# A nanobody against ribose 5-phosphate isomerase B

The nanobody covers a surface of bacterial ribose 5-phosphate isomerase B formed by two helical stretches and the loops that follow them.

Target: MNIIIASDHAGYNLKENIKKNISKFNLNIKDVGCYSNDSVDYPVYAHKLIKEFTLNKYNFGILICGTGNGIAMTANKYKDIRAAVCWNNEIAKLVKKHNNANILCLPARFISLEMANKIINNFINSDFEGGRHLKRIKKINK

Starting nanobody: DVQLQESGGGLVQAGGSLRLSCAASGSTVSTFIMGWWRQAPGKEREFVARIIGGRNTNLADSVKGRFTISIDSAENTLALQMNRLKPEDTAVYYCFAFLSNLYWGQGTQVTVSS

The two are predicted to dock like this:
Amino acid sequence: MNIIIASDHAGYNLKENIKKNISKFNLNIKDVGCYSNDSVDYPVYAHKLIKEFTLNKYNFGILICGTGNGIAMTANKYKDIRAAVCWNNEIAKLVKKHNNANILCLPARFISLEMANKIINNFINSDFEGGRHLKRIKKINK
Amino acid sequence: DVQLQESGGGLVQAGGSLRLSCAASGSTVSTFIMGWWRQAPGKEREFVARIIGGRNTNLADSVKGRFTISIDSAENTLALQMNRLKPEDTAVYYCFAFLSNLYWGQGTQVTVSS
């Protein structure tokens, strides 16, 4: 399983802790920034992640900022990107099952590391259901 | 909290087989990322295998084709089937489980004689 991750400064600490845990499971995770707590602009790292995501084979991406919203809005400017903000484990299941999200967005200022771990675990363990949901997501790009 | 208990370790001749088990209490194993690390004498712990959602598996190159990882939902256990064992597989094997936190078992000794 190949994962790509990025954040702005508000998501930096959460990103580093997520990477530390994921490395113990022999999951491949590529970090494309940011690399410190120094103030940065979230769109820079959303663009960097999505460009890498579309060039190589990744199972999904993780984008982290304060609320998750700005980084998700930026990612959703790209065709065939389905970025979703998740703040609990039930939403994490449903965005995969119903919306086939390929970018998971985390609101670092509003969730704990434990909740982020639950969100990621539930997202990884859920499958897209297809059927009527496939028909609906095909209408996103117009 | 989740508690993990390994069993099934022991002494076996090279070429033999063992089946390790990891019992989990306090939660359902199929909701975890679970797996095994091992530590040989005088060496760092190394990754052996992991399973996600009871089906997505990955094994270290050194054990691929010889070891199989699985979940038994009825018994709420993780298993590691180890075939064609080599002396190099001699180690303490640790079970791990990850949901909101990372949990480790106490370890079980596997010794492969030449």

Numbering runs sequentially along each chain, with no antibody scheme. All structures and outcomes here are computer predictions, and nothing was measured in a lab. Each candidate mutates the best design so far and is compared with it.

## CDR3 and the target's F25

What do G53N in CDR2, with F98P and N101D in CDR3, do to the starting design?

Result: Computed binding drops sharply, and the pose becomes uncertain. Originally, G53's backbone hydrogen-bonds to target N125, N101 meets E114, and F98 lies against N21, F25 and N117. Proline removes that ring and aspartate brings like charge near E114, though neither is tested alone.

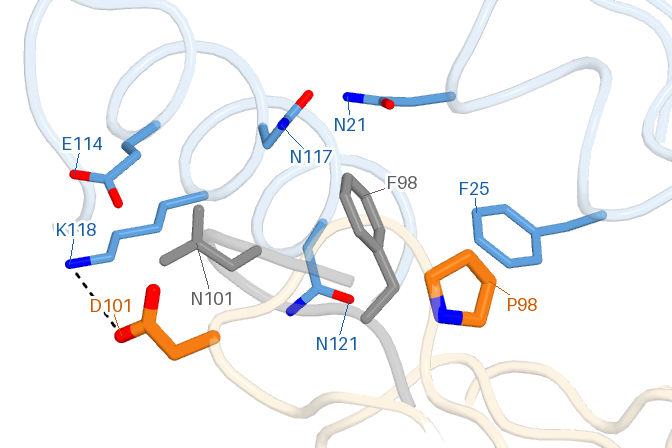
F98P and N101D near target N21, F25, E114 and N117, with old side chains gray, new ones orange and target residues blue. The close-ups each come from a single predicted structure, whose polar contacts are dashed; the text goes by what most predictions agree on, which may be fewer bonds.

How do R55Y in CDR2 and F96Y in CDR3 fare?

Result: The pair is predicted to bind much worse, with no reliable pose. R55 had no lasting contact, while F96 rested against target F25, where tyrosine's hydroxyl may be unwelcome.

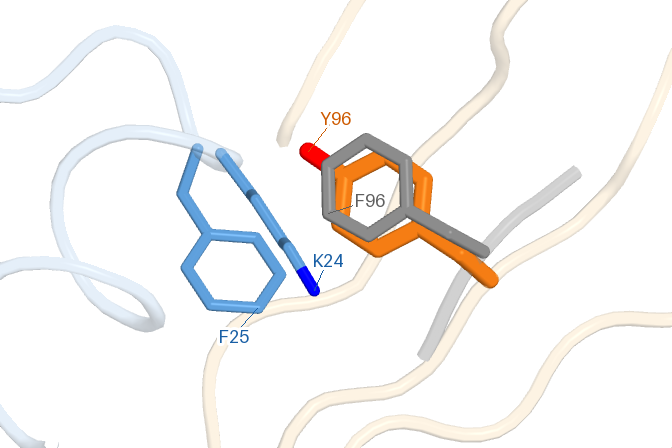
F96Y beside target K24 and F25.

And F96Y with S100L, also in CDR3?

Result: Predicted binding again falls steeply, leaving the pose unclear. Leucine replaces a small serine that sat against target E114 and K118. Both candidates with F96Y fare badly, which makes it a suspect without proving it responsible.

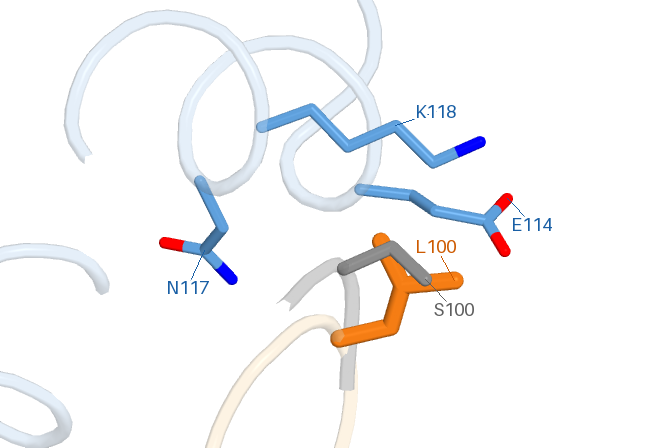
S100L beside target E114, N117 and K118.

## CDR2 and the helix around the target's N121

What about N58I alone, in CDR2?

Result: It is predicted to be harmful, and the model cannot place the binder reliably. Isoleucine cannot make N58's hydrogen bond to target N26, which may matter in this design.

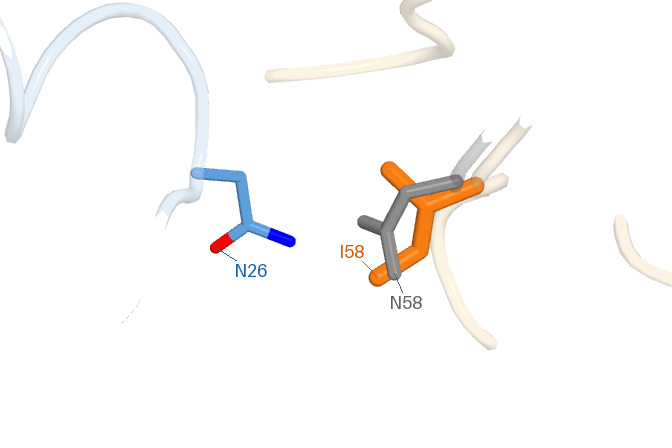
N58I beside target N26.

What happens with L99W in CDR3?

Result: Computed binding goes up, making this the best design so far. Leucine met only target N121, whereas tryptophan spreads across K118, N121 and N122. Its broad ring probably suits the lysine's hydrocarbon stem and the flat asparagine amides.

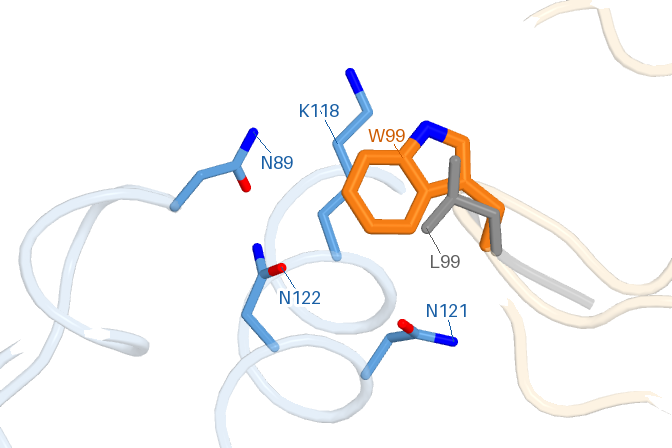
L99W near target K118, N121 and N122.

How does R55T do together with W99L?

Result: This candidate is predicted to bind far worse. Position 99 shrinks back to contacting only target N121, and threonine loses a salt bridge that R55 makes with D127 in the best design so far. Both losses may count.

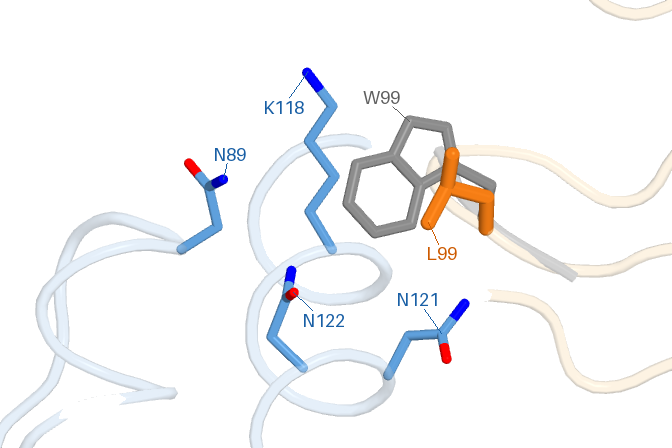
W99L near target K118, N121 and N122.

What comes of I52F in CDR2, plus W99S and N101D?

Result: The set is predicted to be very harmful, and no dependable pose emerges. I52 lay against target I124 and N125, and N101 only grazed N117. Serine gives up tryptophan's broad cover, a plausible cause that cannot be separated from the others.

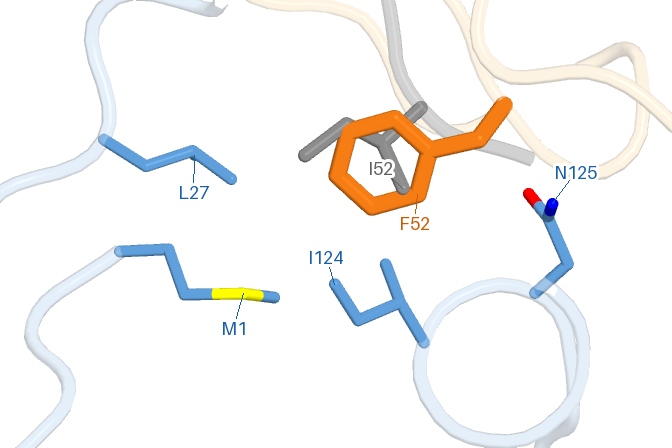
I52F near target M1, L27, I124 and N125.

## CDR1 and the edges of the interface

What follows from F32L in CDR1, with G54T and N56S in CDR2?

Result: The candidate is predicted to bind better, and all three mutations carry forward alongside W99. F32 only brushed target N121 and N125, while L32 hydrogen-bonds to N125 through its backbone. T54 and S56 make no lasting contact. The loops may sit more comfortably, but no single mutation earns the credit.

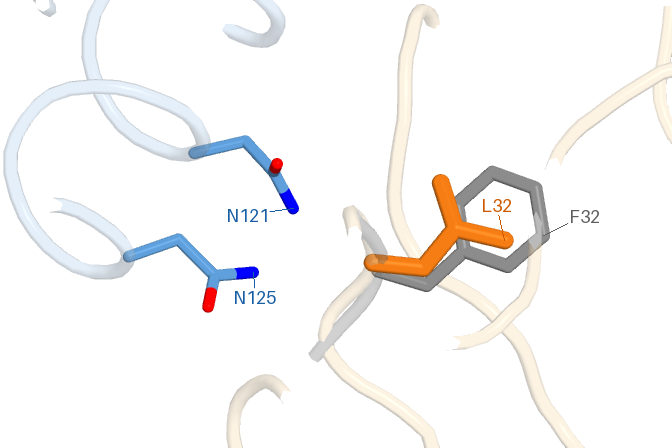
F32L beside target N121 and N125.

How does CDR3 take F98T, W99Q and L102Y?

Result: Computed binding plunges, and the pose is uncertain. F98 and W99 together covered target N21, F25 and much of the helix around N121, while L102 met N21 and K24. Swapping both rings for smaller polar groups probably sacrifices buried surface.

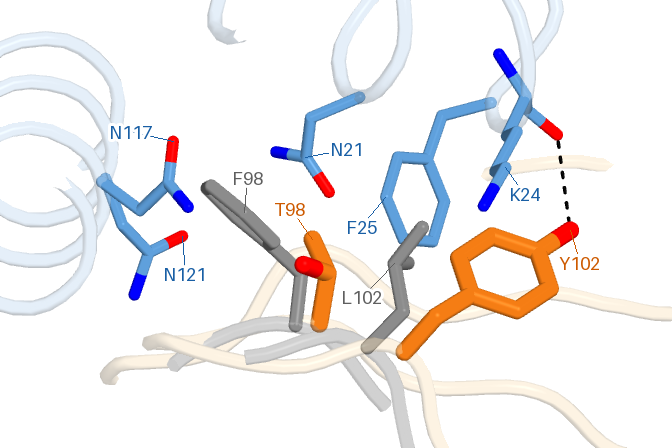
F98T and L102Y near target N21, K24, F25 and N121.

What about N58D with L102K?

Result: They are predicted to bind much worse, again without a trustworthy pose. Aspartate changes the partner of target N26, and lysine puts a positive charge near target K24, where repulsion is plausible.

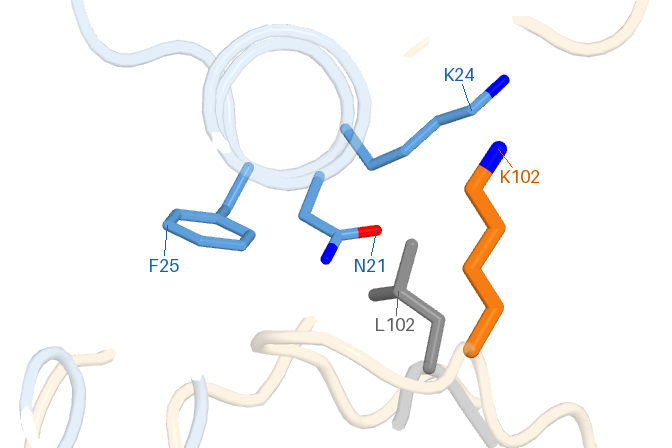
L102K near target N21, K24 and F25, with the variant laid onto the earlier design's pose.

## The patch formed by the target's F25, L27 and I124

Does I52L change anything?

Result: It is predicted to be harmless but no improvement, so I52 stays. Leucine keeps the contact with target I124 and trades N125 for M1, as suits an exchange between similar hydrophobic side chains.

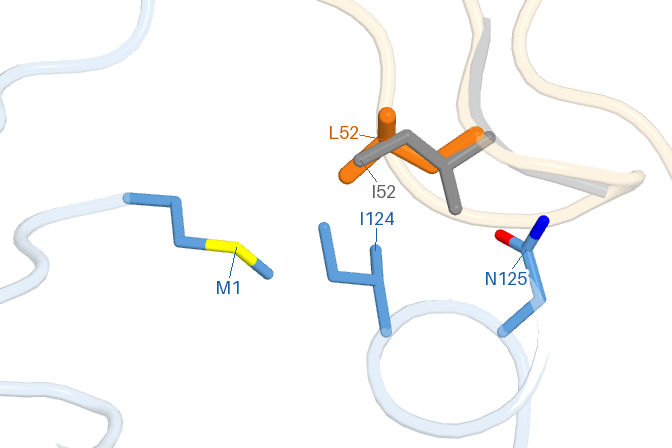
I52L near target M1, I124 and N125.

What do R50V and I52F do together in CDR2?

Result: Predicted binding goes up, and this becomes the best design so far. Valine gives up arginine's hydrogen bond to the backbone of target F25 but still touches that residue. F52 spans F25, L27 and I124, a hydrophobic patch well suited to a ring.

Valine may make room for that ring, which earlier appeared in a much weaker predicted binder with R50 and other mutations. The bond from N58 to target N26 also disappears, so it is evidently not essential here.

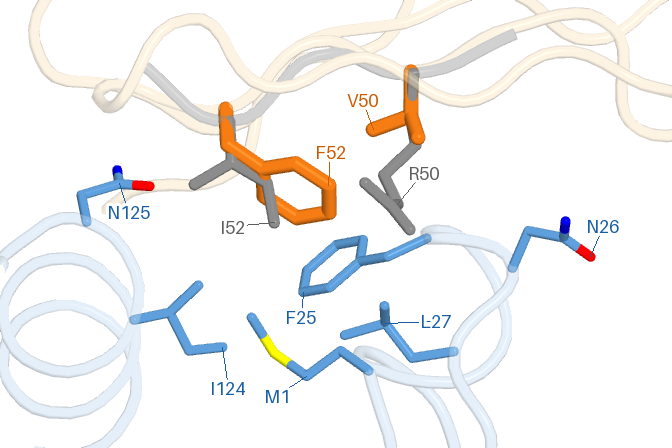
I52F and R50V near target F25, L27 and I124.

How do I33T in CDR1, W99G and N101D fare?

Result: The trio is predicted to bind worse. T33 adds hydrogen bonds to target N121 and N125 but loses I124. G99 trades tryptophan's cover for a backbone bond to K118, and D101 only skims N117. The new polar contacts apparently do not repay the lost packing.

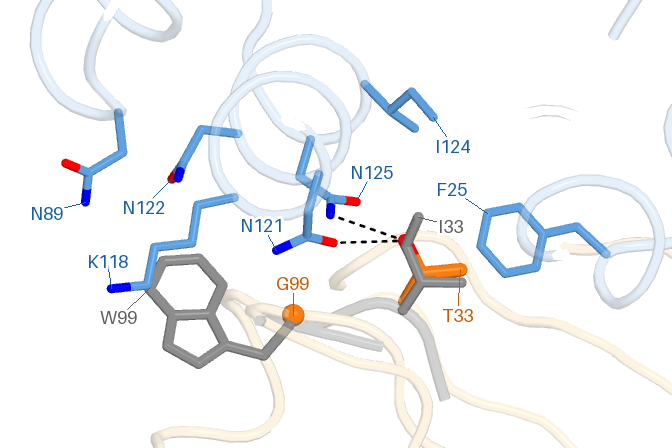
I33T and W99G near target F25, K118, N121, I124 and N125.

What about tryptophan at two positions, I33W and F96W?

Result: Computed binding goes far down. W33 adds target L27 and I120 to its contacts and W96 stays against F25, but the binder's F52 loses both F25 and I124. Crowding is a likely explanation.

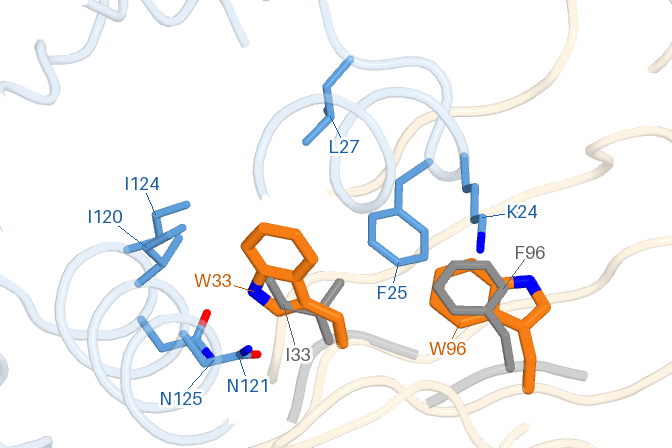
I33W and F96W near target F25, L27, I120 and I124.

## The CDR3 tip and CDR2

What is the effect of S100N with N101I?

Result: The pair is predicted to be harmful. N100 hydrogen-bonds to target E114 and I101 settles against it, while elsewhere the binder's I33 loses its backbone bond to N121 and W104 leaves K24. The local contacts alone do not explain the decline.

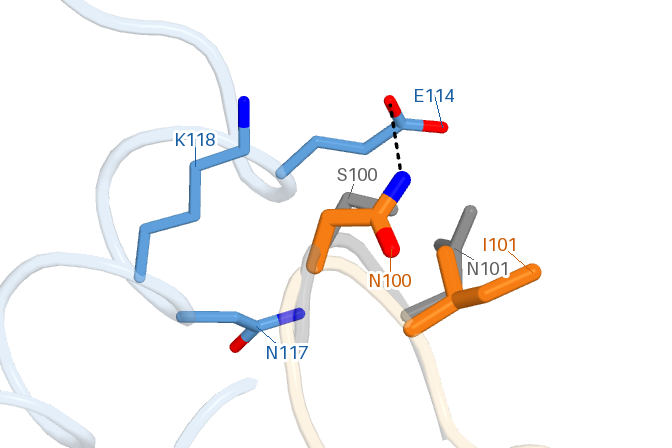
S100N and N101I beside target E114, N117 and K118.

And F52M with S100D?

Result: This candidate is predicted to bind worse. Methionine keeps target L27 and I124 and reaches M1, but loses F25. D100 retains serine's contacts, though its charge sits near E114. CDR1 also loses backbone bonds to N121, so several causes are possible.

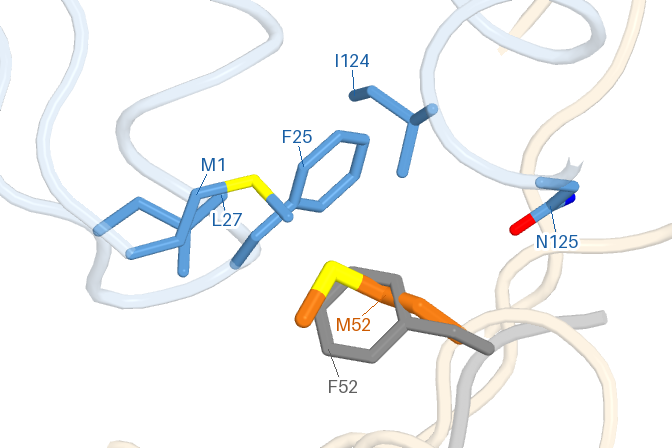
F52M near target M1, F25, L27 and I124.

## What this target wants from a binder

The best design overall carries F32L, R50V, I52F, G54T, N56S and L99W. It is predicted to bind far better than the start, with a confidently modelled interface.

Final nanobody: DVQLQESGGGLVQAGGSLRLSCAASGSTVSTLIMGWWRQAPGKEREFVAVIFGTRSTNLADSVKGRFTISIDSAENTLALQMNRLKPEDTAVYYCFAFWSNLYWGQGTQVTVSS

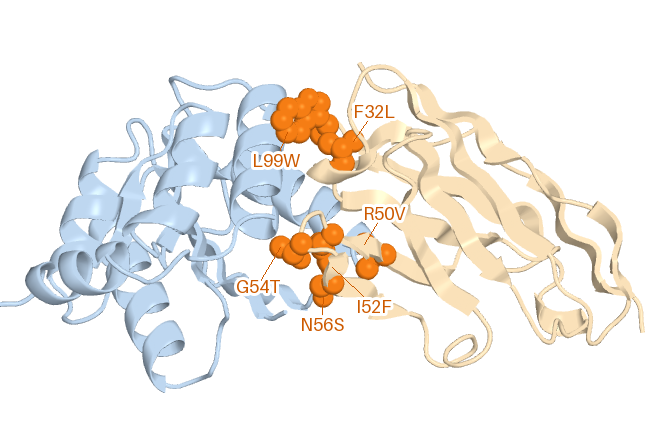
The final complex, with the target pale blue, the binder pale orange and side chains that differ from the start as orange spheres.

The predictions favor hydrophobic cover around target F25, supplied by the binder's I33, V50, F52, F96 and F98, with F52 extending over L27 and I124. They also favor a broad ring at binder position 99, across target K118, N121 and N122, the only gain traced to a single mutation.

Around that core, the binder's T31, I33 and G53 make backbone hydrogen bonds to target N121 or N125, and a small S100 bonds to N117. Its W37, L102 and W104 give target K24 uncharged neighbors.

The predictions argue against isoleucine at position 58 in the starting design. More tentatively, since these changes came in groups, they discourage shrinking the rings at 98 and 99, enlarging 33 and 96, and adding like charges beside target K24 or E114. Extra hydrogen bonds do not appear to make up for lost packing.